# Substitutions in a nanobody against proteic killer suppression protein

The target was proteic killer suppression protein from Actinomycetes.

Target sequence: MHVEYDSNDLERLCTDEKEMKRERSDLVKKLPLRIKALEEAQSVSHLKEHDPLGHWHQLTGDWEGHWAGSVSKNHRIIIRPEGVARDALGEAVFVTVVEAGYDYH

Starting nanobody, numbered sequentially along the chain: DVQLVESGGGLVQAGGSLRLSCAASGFTFSDYIMYWGRQAPGKGREWVSGILKKGDKSAYASSVKGRFTISRDNAKNTLYLQMNNLKPEDTALYYCARPNTRRPGDDYWGQGTQVTVSS

Folding the sequences together gives this model.
């Protein structure tokens, strides 16, 4: 898919190994795997099959319309599917990374 | 207020070309992915093409790939759709859209510009 980031800082965290290791060393094992899956998957709905260890799922409540993947035991990457109707969010081929270490309790 | 105003639609013969424009205001245009959708009579809205914030990557529906080109000019707050080799099945109301970052899928749309392709 085509991947955007909500900020330059978030892009560096997700794509620069030195920055990730310096700022969030707890994510260095899994966050790169989730980013690679986002880049390789054909659409949001293919994430579950393409990256089963990511435990990708749609969020509800305050995060309605967003999807999450696992980056540690207690932390998530959160994406926003772009350019599709609400009932077709899984068909999105554009995503924006909104959070990359969210403590999702 | 988010405002999107499409233009450049019209009547064209099959095999012809049109260039659509979308003037954006009421938000920072360069901060958003933008896309084109269309709605033919008696059909739901169809996603046509999308483009990233910097304009460096784009995607197309299979029905228009190789015929349509999306582009943007962030200095002019304008989104474009170049439509070549038009077919009667391309007849639709074309609208540009901006994502709703707070409520994904509940996007902002223009009122659209009509494209009619005669055989």

All structures and effects on binding described here were computed, and none has been tested by experiment.

1. The first trial put threonine in place of Ile33, a residue in the nanobody's CDR1 loop that rested against the target's Glu82 and Phe94. The substitution was predicted to impair binding, so the starting design remained the reference, the best design so far. The variant could not be placed on the target with confidence. Threonine is smaller and more polar than isoleucine, and probably made a poorer partner for the phenylalanine ring.

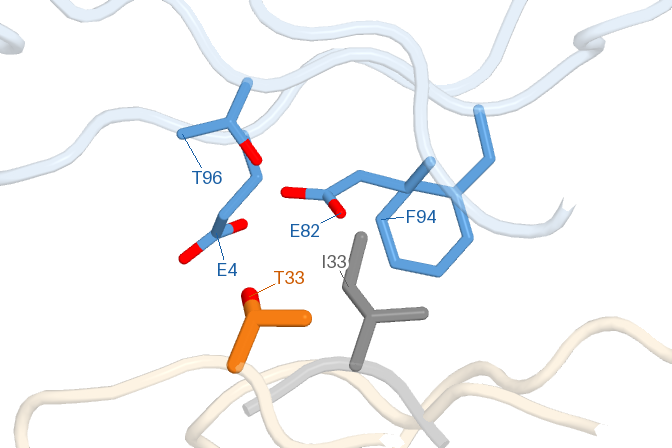
Threonine in place of Ile33 near target Glu82 and Phe94, with the old side chain gray, the new one orange and target residues blue. Each close-up shows one of several predicted models, with close polar atoms joined by dashes; only those that persist from model to model count as bonds in the text.

2. Two substitutions came together in CDR2: isoleucine in place of Leu52 and glycine in place of Lys53. The leucine had touched target Glu4 and Phe94, while the lysine had hydrogen-bonded to the backbone of target Tyr5 and, through its own backbone, to Glu4. By the model, this variant was less likely to bind. No reliable pose emerged. Losing the lysine side chain and loosening the loop may have contributed, but neither substitution was tested alone.

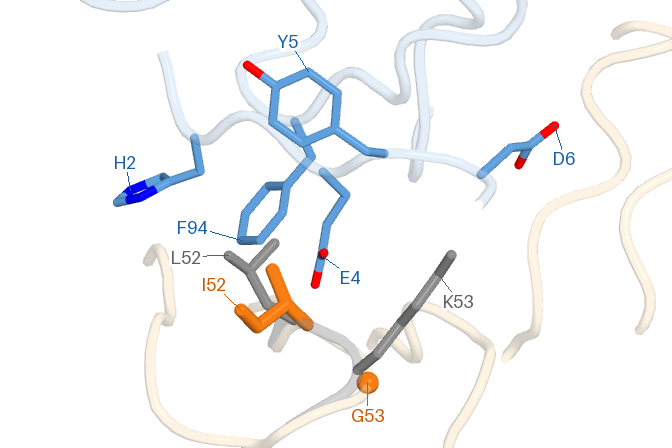
Isoleucine in place of Leu52 and glycine in place of Lys53, overlaid on the earlier pose near target Glu4, Tyr5 and Phe94.

3. The same pair, beside target Glu4, Tyr5 and Phe94, next received serine in place of Leu52 and arginine in place of Lys53. Together they were predicted to improve binding, and the variant became the reference. Ser52 only grazed Glu4, while Arg53 kept the bond to the Tyr5 backbone, lay against target Ser7 and hydrogen-bonded to Asn8. Nanobody Lys57 gained a salt bridge to target Glu11 and nanobody Trp47 met Phe94, although nanobody Gly105 lost its backbone bond to target Arg86. The wider reach of CDR2 plausibly outweighed the losses.

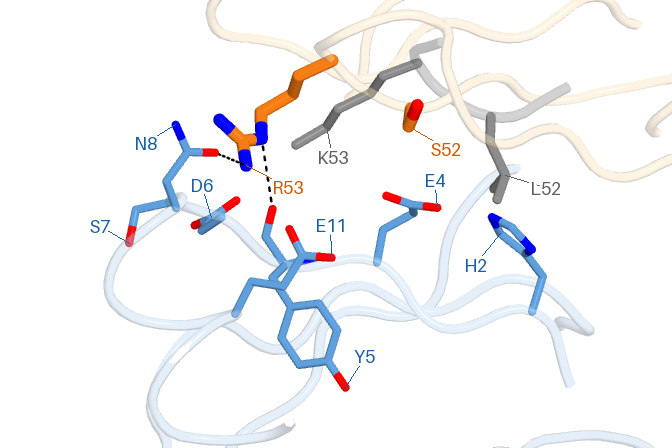
Serine in place of Leu52 and arginine in place of Lys53, with target Glu4, Tyr5, Ser7, Asn8 and Glu11.

4. Leucine went in place of Arg53, which had contacted target Tyr5, Ser7 and Asn8. This was predicted to destabilize the complex severely, and the arginine stayed. The model found no dependable arrangement for the pair. A leucine side chain cannot form hydrogen bonds, which probably left it ill suited to this polar stretch of the target.

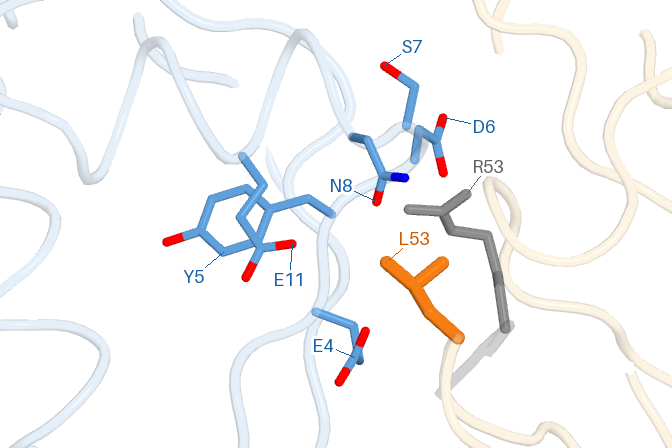
Leucine in place of Arg53, beside target Tyr5, Ser7 and Asn8.

5. Phenylalanine in place of Tyr35 removed a hydroxyl from a CDR1 ring that had touched target Gly83. The model rated the variant more likely to bind, making it the new reference. The ring still met Gly83 and now also lay against target Glu82 and Phe94. Without the polar hydroxyl to accommodate, it could apparently settle more closely into this patch.

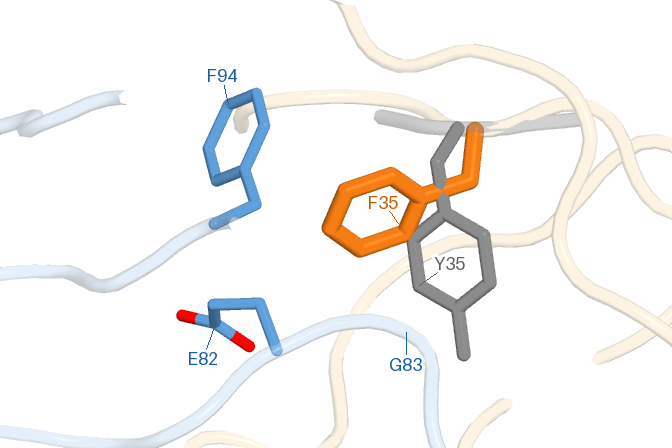
Phenylalanine in place of Tyr35, with target Glu82, Gly83 and Phe94.

6. In CDR3, valine was tried in place of Thr101, which had leaned on target Arg80. Binding was predicted to be impaired, and the reference held. Valine, of nearly the same shape, touched the same arginine, so the contacts did not explain the difference. Threonine's hydroxyl may simply have suited the charged surroundings better.

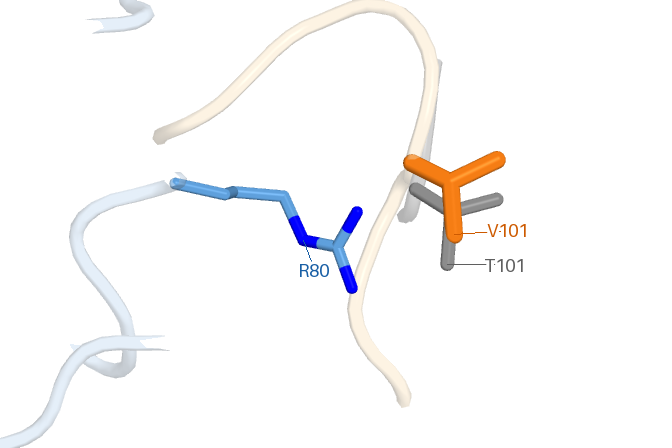
Valine in place of Thr101, next to target Arg80.

7. This trial combined leucine in place of Ile33 with tyrosine in place of Phe35. Both old residues had touched target Glu82 and Phe94, with the isoleucine also reaching Glu4 and the phenylalanine Gly83. The pair was predicted to destabilize the complex and was dropped. Leucine kept the isoleucine's partners, but tyrosine retained only Gly83. Nanobody Arg53 gained bonds to target Glu4, while nanobody Pro104 lost a hydrogen bond to target Arg86. Given trial 5, the restored hydroxyl was a likely cost, and leucine's own effect remained unknown.

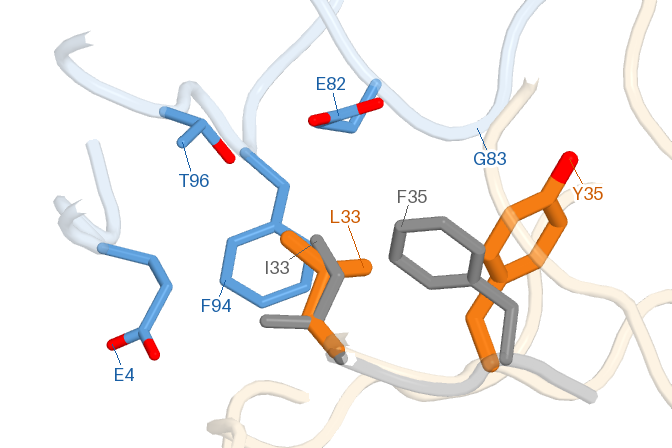
Leucine in place of Ile33 and tyrosine in place of Phe35, with target Glu4, Glu82, Gly83 and Phe94.

8. Valine in place of Ile33 and asparagine in place of Arg53 shortened two side chains, the first lying on target Glu4, Glu82 and Phe94 and the second on Tyr5, Ser7 and Asn8. The variant was far less likely to bind, by the model, and was set aside. Valine reached only Phe94, and asparagine held no lasting contact. Nanobody Trp47 and Ala59 came away from Phe94, and nanobody Asp56 sat near the similarly negative target Glu4. Either shortening, or both, could have loosened the fit.

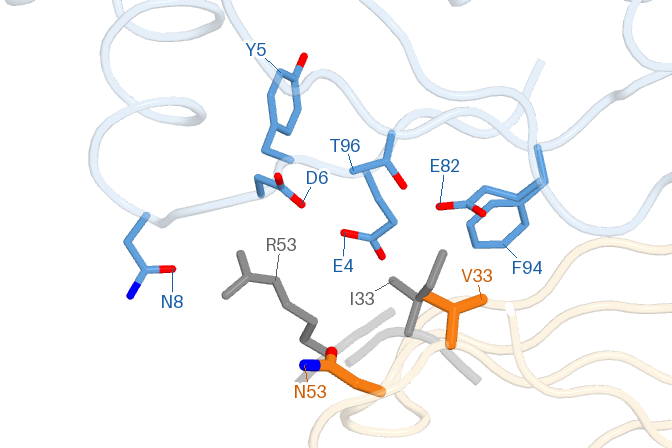
Valine in place of Ile33 and asparagine in place of Arg53, with target Glu4, Tyr5, Asn8, Glu82 and Phe94.

9. Arginine was put in place of Phe35, the ring lying against target Glu82, Gly83 and Phe94. The substitution was predicted to impair binding, so phenylalanine was retained. The nanobody adopted a different pose, with the new arginine against target Arg80, another positive charge. A flexible, charged side chain apparently could not reproduce the ring's packing.

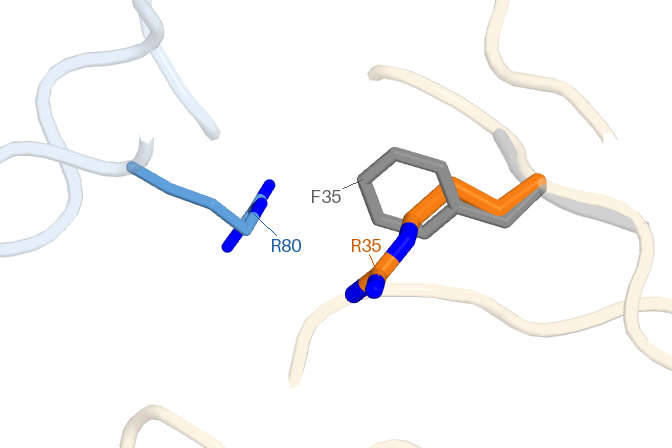
Arginine in place of Phe35 near target Arg80, with the old nanobody overlaid on the new pose.

10. Arginine then went in place of Ile33, whose partners were target Glu4, Glu82 and Phe94. It was predicted to destabilize the complex greatly and was not kept. Yet it formed salt bridges with target Asp6 and Glu82 and a hydrogen bond with Thr96, and CDR3 gained hydrogen bonds too. It also approached the positive target Arg80, while nanobody Arg53 shifted from target Tyr5 and Ser7 to Asp6, and nanobody Trp47 left target Gly83. Fitting a bulky charge here may have cost more than the new bonds returned.

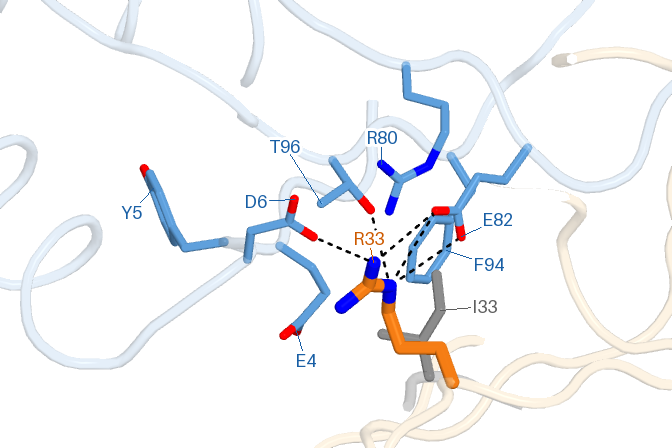
Arginine in place of Ile33, among target Asp6, Arg80, Glu82, Phe94 and Thr96.

11. Valine in place of Phe35 put a small, branched side chain where the ring had met target Glu82, Gly83 and Phe94. The model judged binding much less likely, leaving the reference unchanged. It gave no trustworthy pose. Being hydrophobic seemed insufficient at this position, where the ring's size and flat face probably mattered as well.

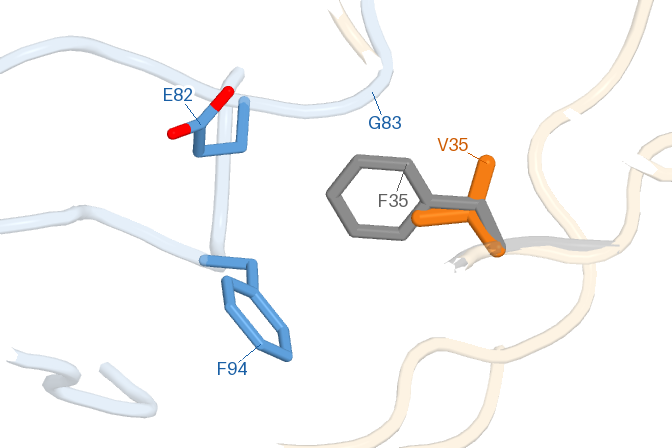
Valine in place of Phe35, overlaid on the earlier pose with target Glu82, Gly83 and Phe94.

12. Glutamate was tried in place of Pro104. This CDR3 proline had nestled among target Gly65, His66, Arg80 and Leu89, with its backbone hydrogen-bonded to Arg86. The substitution was predicted to impair binding severely and was discarded. With no well-defined complex to inspect, a reasonable guess is that proline both shaped the loop and filled a compact site, roles that a flexible acid would perform poorly.

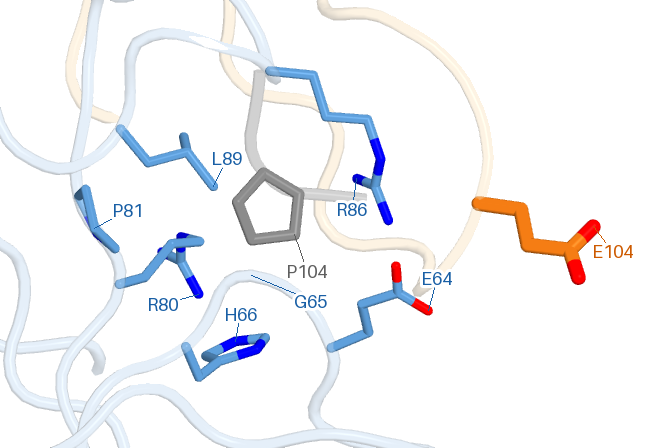
Glutamate in place of Pro104, overlaid on the earlier pose with target Gly65, His66, Arg80, Arg86 and Leu89.

13. Arginine went in place of Lys57, a CDR2 residue that had touched target His2 and formed salt bridges with Glu4 and Glu11. This was predicted to stabilize the complex, and the variant took over as the reference. Arginine kept the salt bridges but not the His2 contact, and nanobody Gly105 regained its backbone bond to target Arg86. The broad guanidinium group may have spanned the glutamates better than lysine's amine.

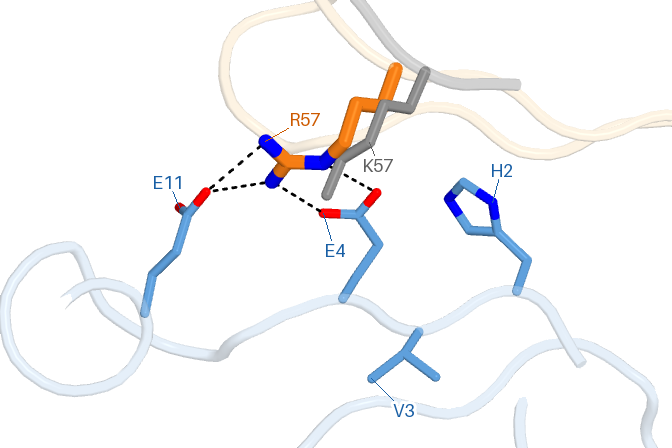
Arginine in place of Lys57, with target His2, Glu4 and Glu11.

14. Next came arginine in place of Ser52, which had only brushed target Glu4. By the model, the nanobody became far less likely to bind, and serine stayed. The new arginine formed salt bridges with target Glu4 and Glu11, but nanobody Arg57 lost its bridge to Glu4, and nanobody Arg53 turned to that glutamate from target Ser7 and Asn8. The added side chain probably competed for partners already engaged and crowded its neighbors.

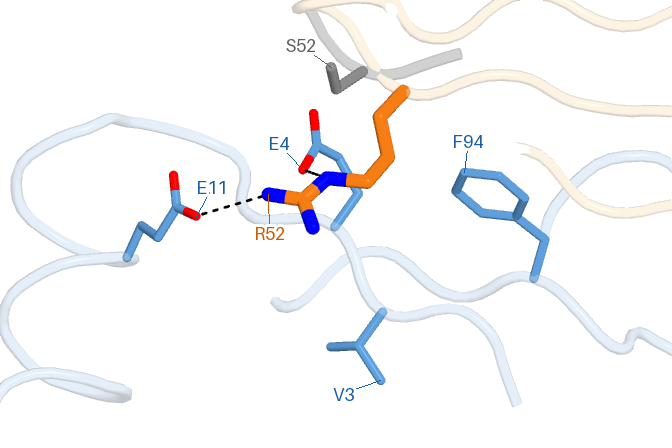
Arginine in place of Ser52, near target Glu4, Glu11 and Phe94.

15. CDR3 received tyrosine in place of both Pro99 and Arg102. The proline had rested on target Glu82, while the arginine had scarcely reached target His66. The pair was predicted to destabilize the complex markedly and was not carried forward. No convincing pose was found. Bulky rings or the loss of proline's rigidity could have reshaped the loop, but the two substitutions could not be judged separately.

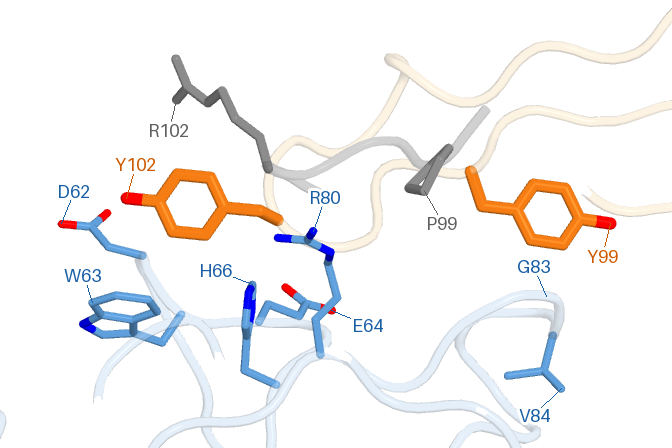
Tyrosine in place of Pro99 and of Arg102, near target Glu64, His66, Arg80 and Gly83.

16. Tyrosine in place of Ser52 was paired with arginine in place of Asp107. The serine had lightly touched target Glu4, and the CDR3 aspartate had sat near the like charge of target Glu82. Binding was predicted to be greatly impaired, so the reference stood. The model could not settle on a complex. Tyrosine may have crowded CDR2, and whether reversing the charge at position 107 would help alone remained open.

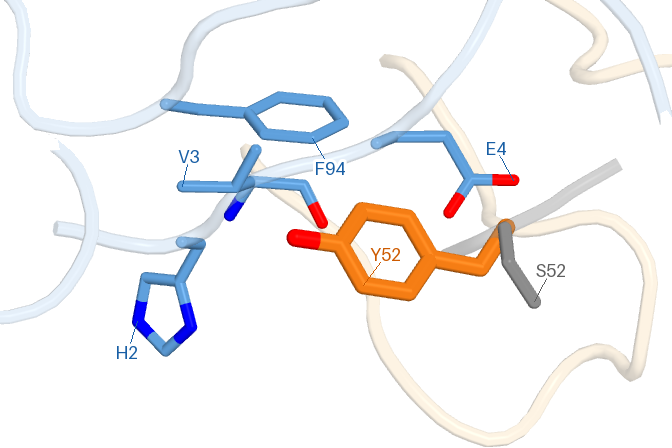
Tyrosine in place of Ser52, with target His2, Glu4 and Phe94.

17. Lysine in place of Arg53 restored the starting residue where arginine had contacted target Tyr5, Ser7 and Asn8. Predicted binding was essentially unchanged, and the reference kept its arginine. Lysine hydrogen-bonded to the backbone of target Asp6 instead, suggesting that either long, positive side chain could serve. This hinted that Ser52 mattered in trial 3, though other positions had changed since.

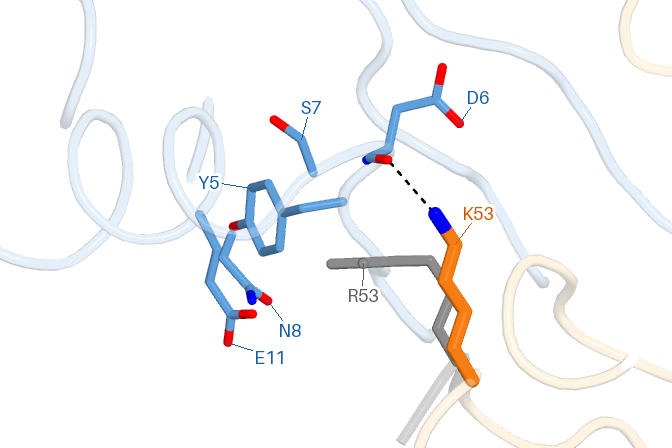
Lysine in place of Arg53, beside target Tyr5, Asp6, Ser7 and Asn8.

18. Valine in place of Ile51 and lysine in place of Ser52 altered residues in glancing contact with target Phe94 and Glu4, respectively. The model made this variant much less likely to bind, and neither substitution was kept. Valine had no consistent partner. Lysine lay against Glu4 and formed a salt bridge with target Glu11, while nanobody Arg53 left target Ser7 and Asn8 and bonded to the Asp6 backbone. The resemblance to trial 14 suggested crowding at position 52, although valine could have contributed.

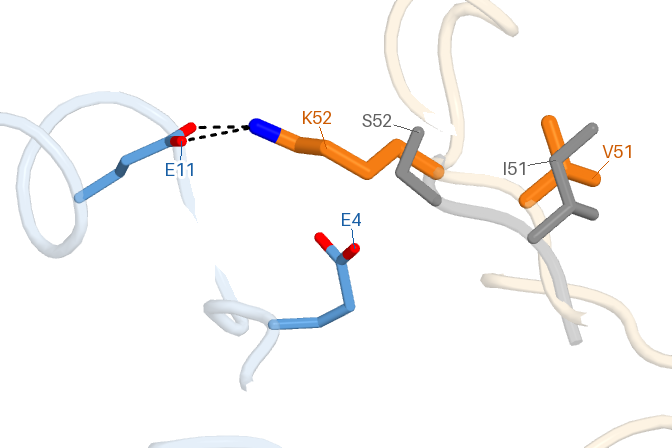
Valine in place of Ile51 and lysine in place of Ser52, with target Glu4 and Glu11.

The best design was the reference from trial 13, carrying phenylalanine in place of Tyr35, serine in place of Leu52, and arginine in place of both Lys53 and Lys57. By the model, it was far more likely to bind than the starting nanobody, and its interface was predicted with confidence.

Final sequence: DVQLVESGGGLVQAGGSLRLSCAASGFTFSDYIMFWGRQAPGKGREWVSGISRKGDRSAYASSVKGRFTISRDNAKNTLYLQMNNLKPEDTALYYCARPNTRRPGDDYWGQGTQVTVSS

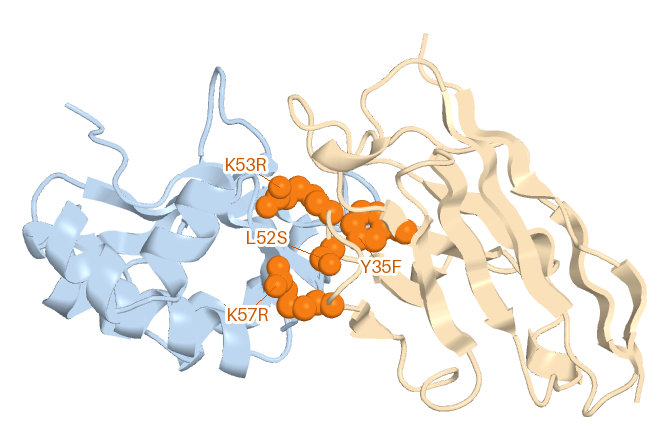
The whole final complex, with the target pale blue, the nanobody pale orange and side chains that differ from the start as orange spheres.

Against this target, the predictions favored nonpolar packing around its Glu82, Gly83 and Phe94, supplied by nanobody Ile33 and Phe35 with support from Trp47 and Ala59. Position 35 did best with an aromatic ring lacking a hydroxyl, and no variant at position 33 surpassed isoleucine. Arginine was disfavored at both.

Along the target's polar stretch from Glu4 to Glu11, the predictions favored well-placed positive charges in CDR2: arginine at position 57 to bridge the glutamates, and arginine or lysine at 53 to reach the target's backbone. A small serine suited position 52, where variants carrying arginine, lysine or tyrosine all fared far worse in the model.

In CDR3, the predictions favored keeping Pro104 among target Gly65, His66, Arg80 and Leu89, and Thr101 against Arg80, with the loop's backbone bonded to target Arg86. They argued against shrinking the packing residues and against adding salt bridges that disturbed neighboring contacts, since several variants gained such bridges and still lost heavily in predicted binding.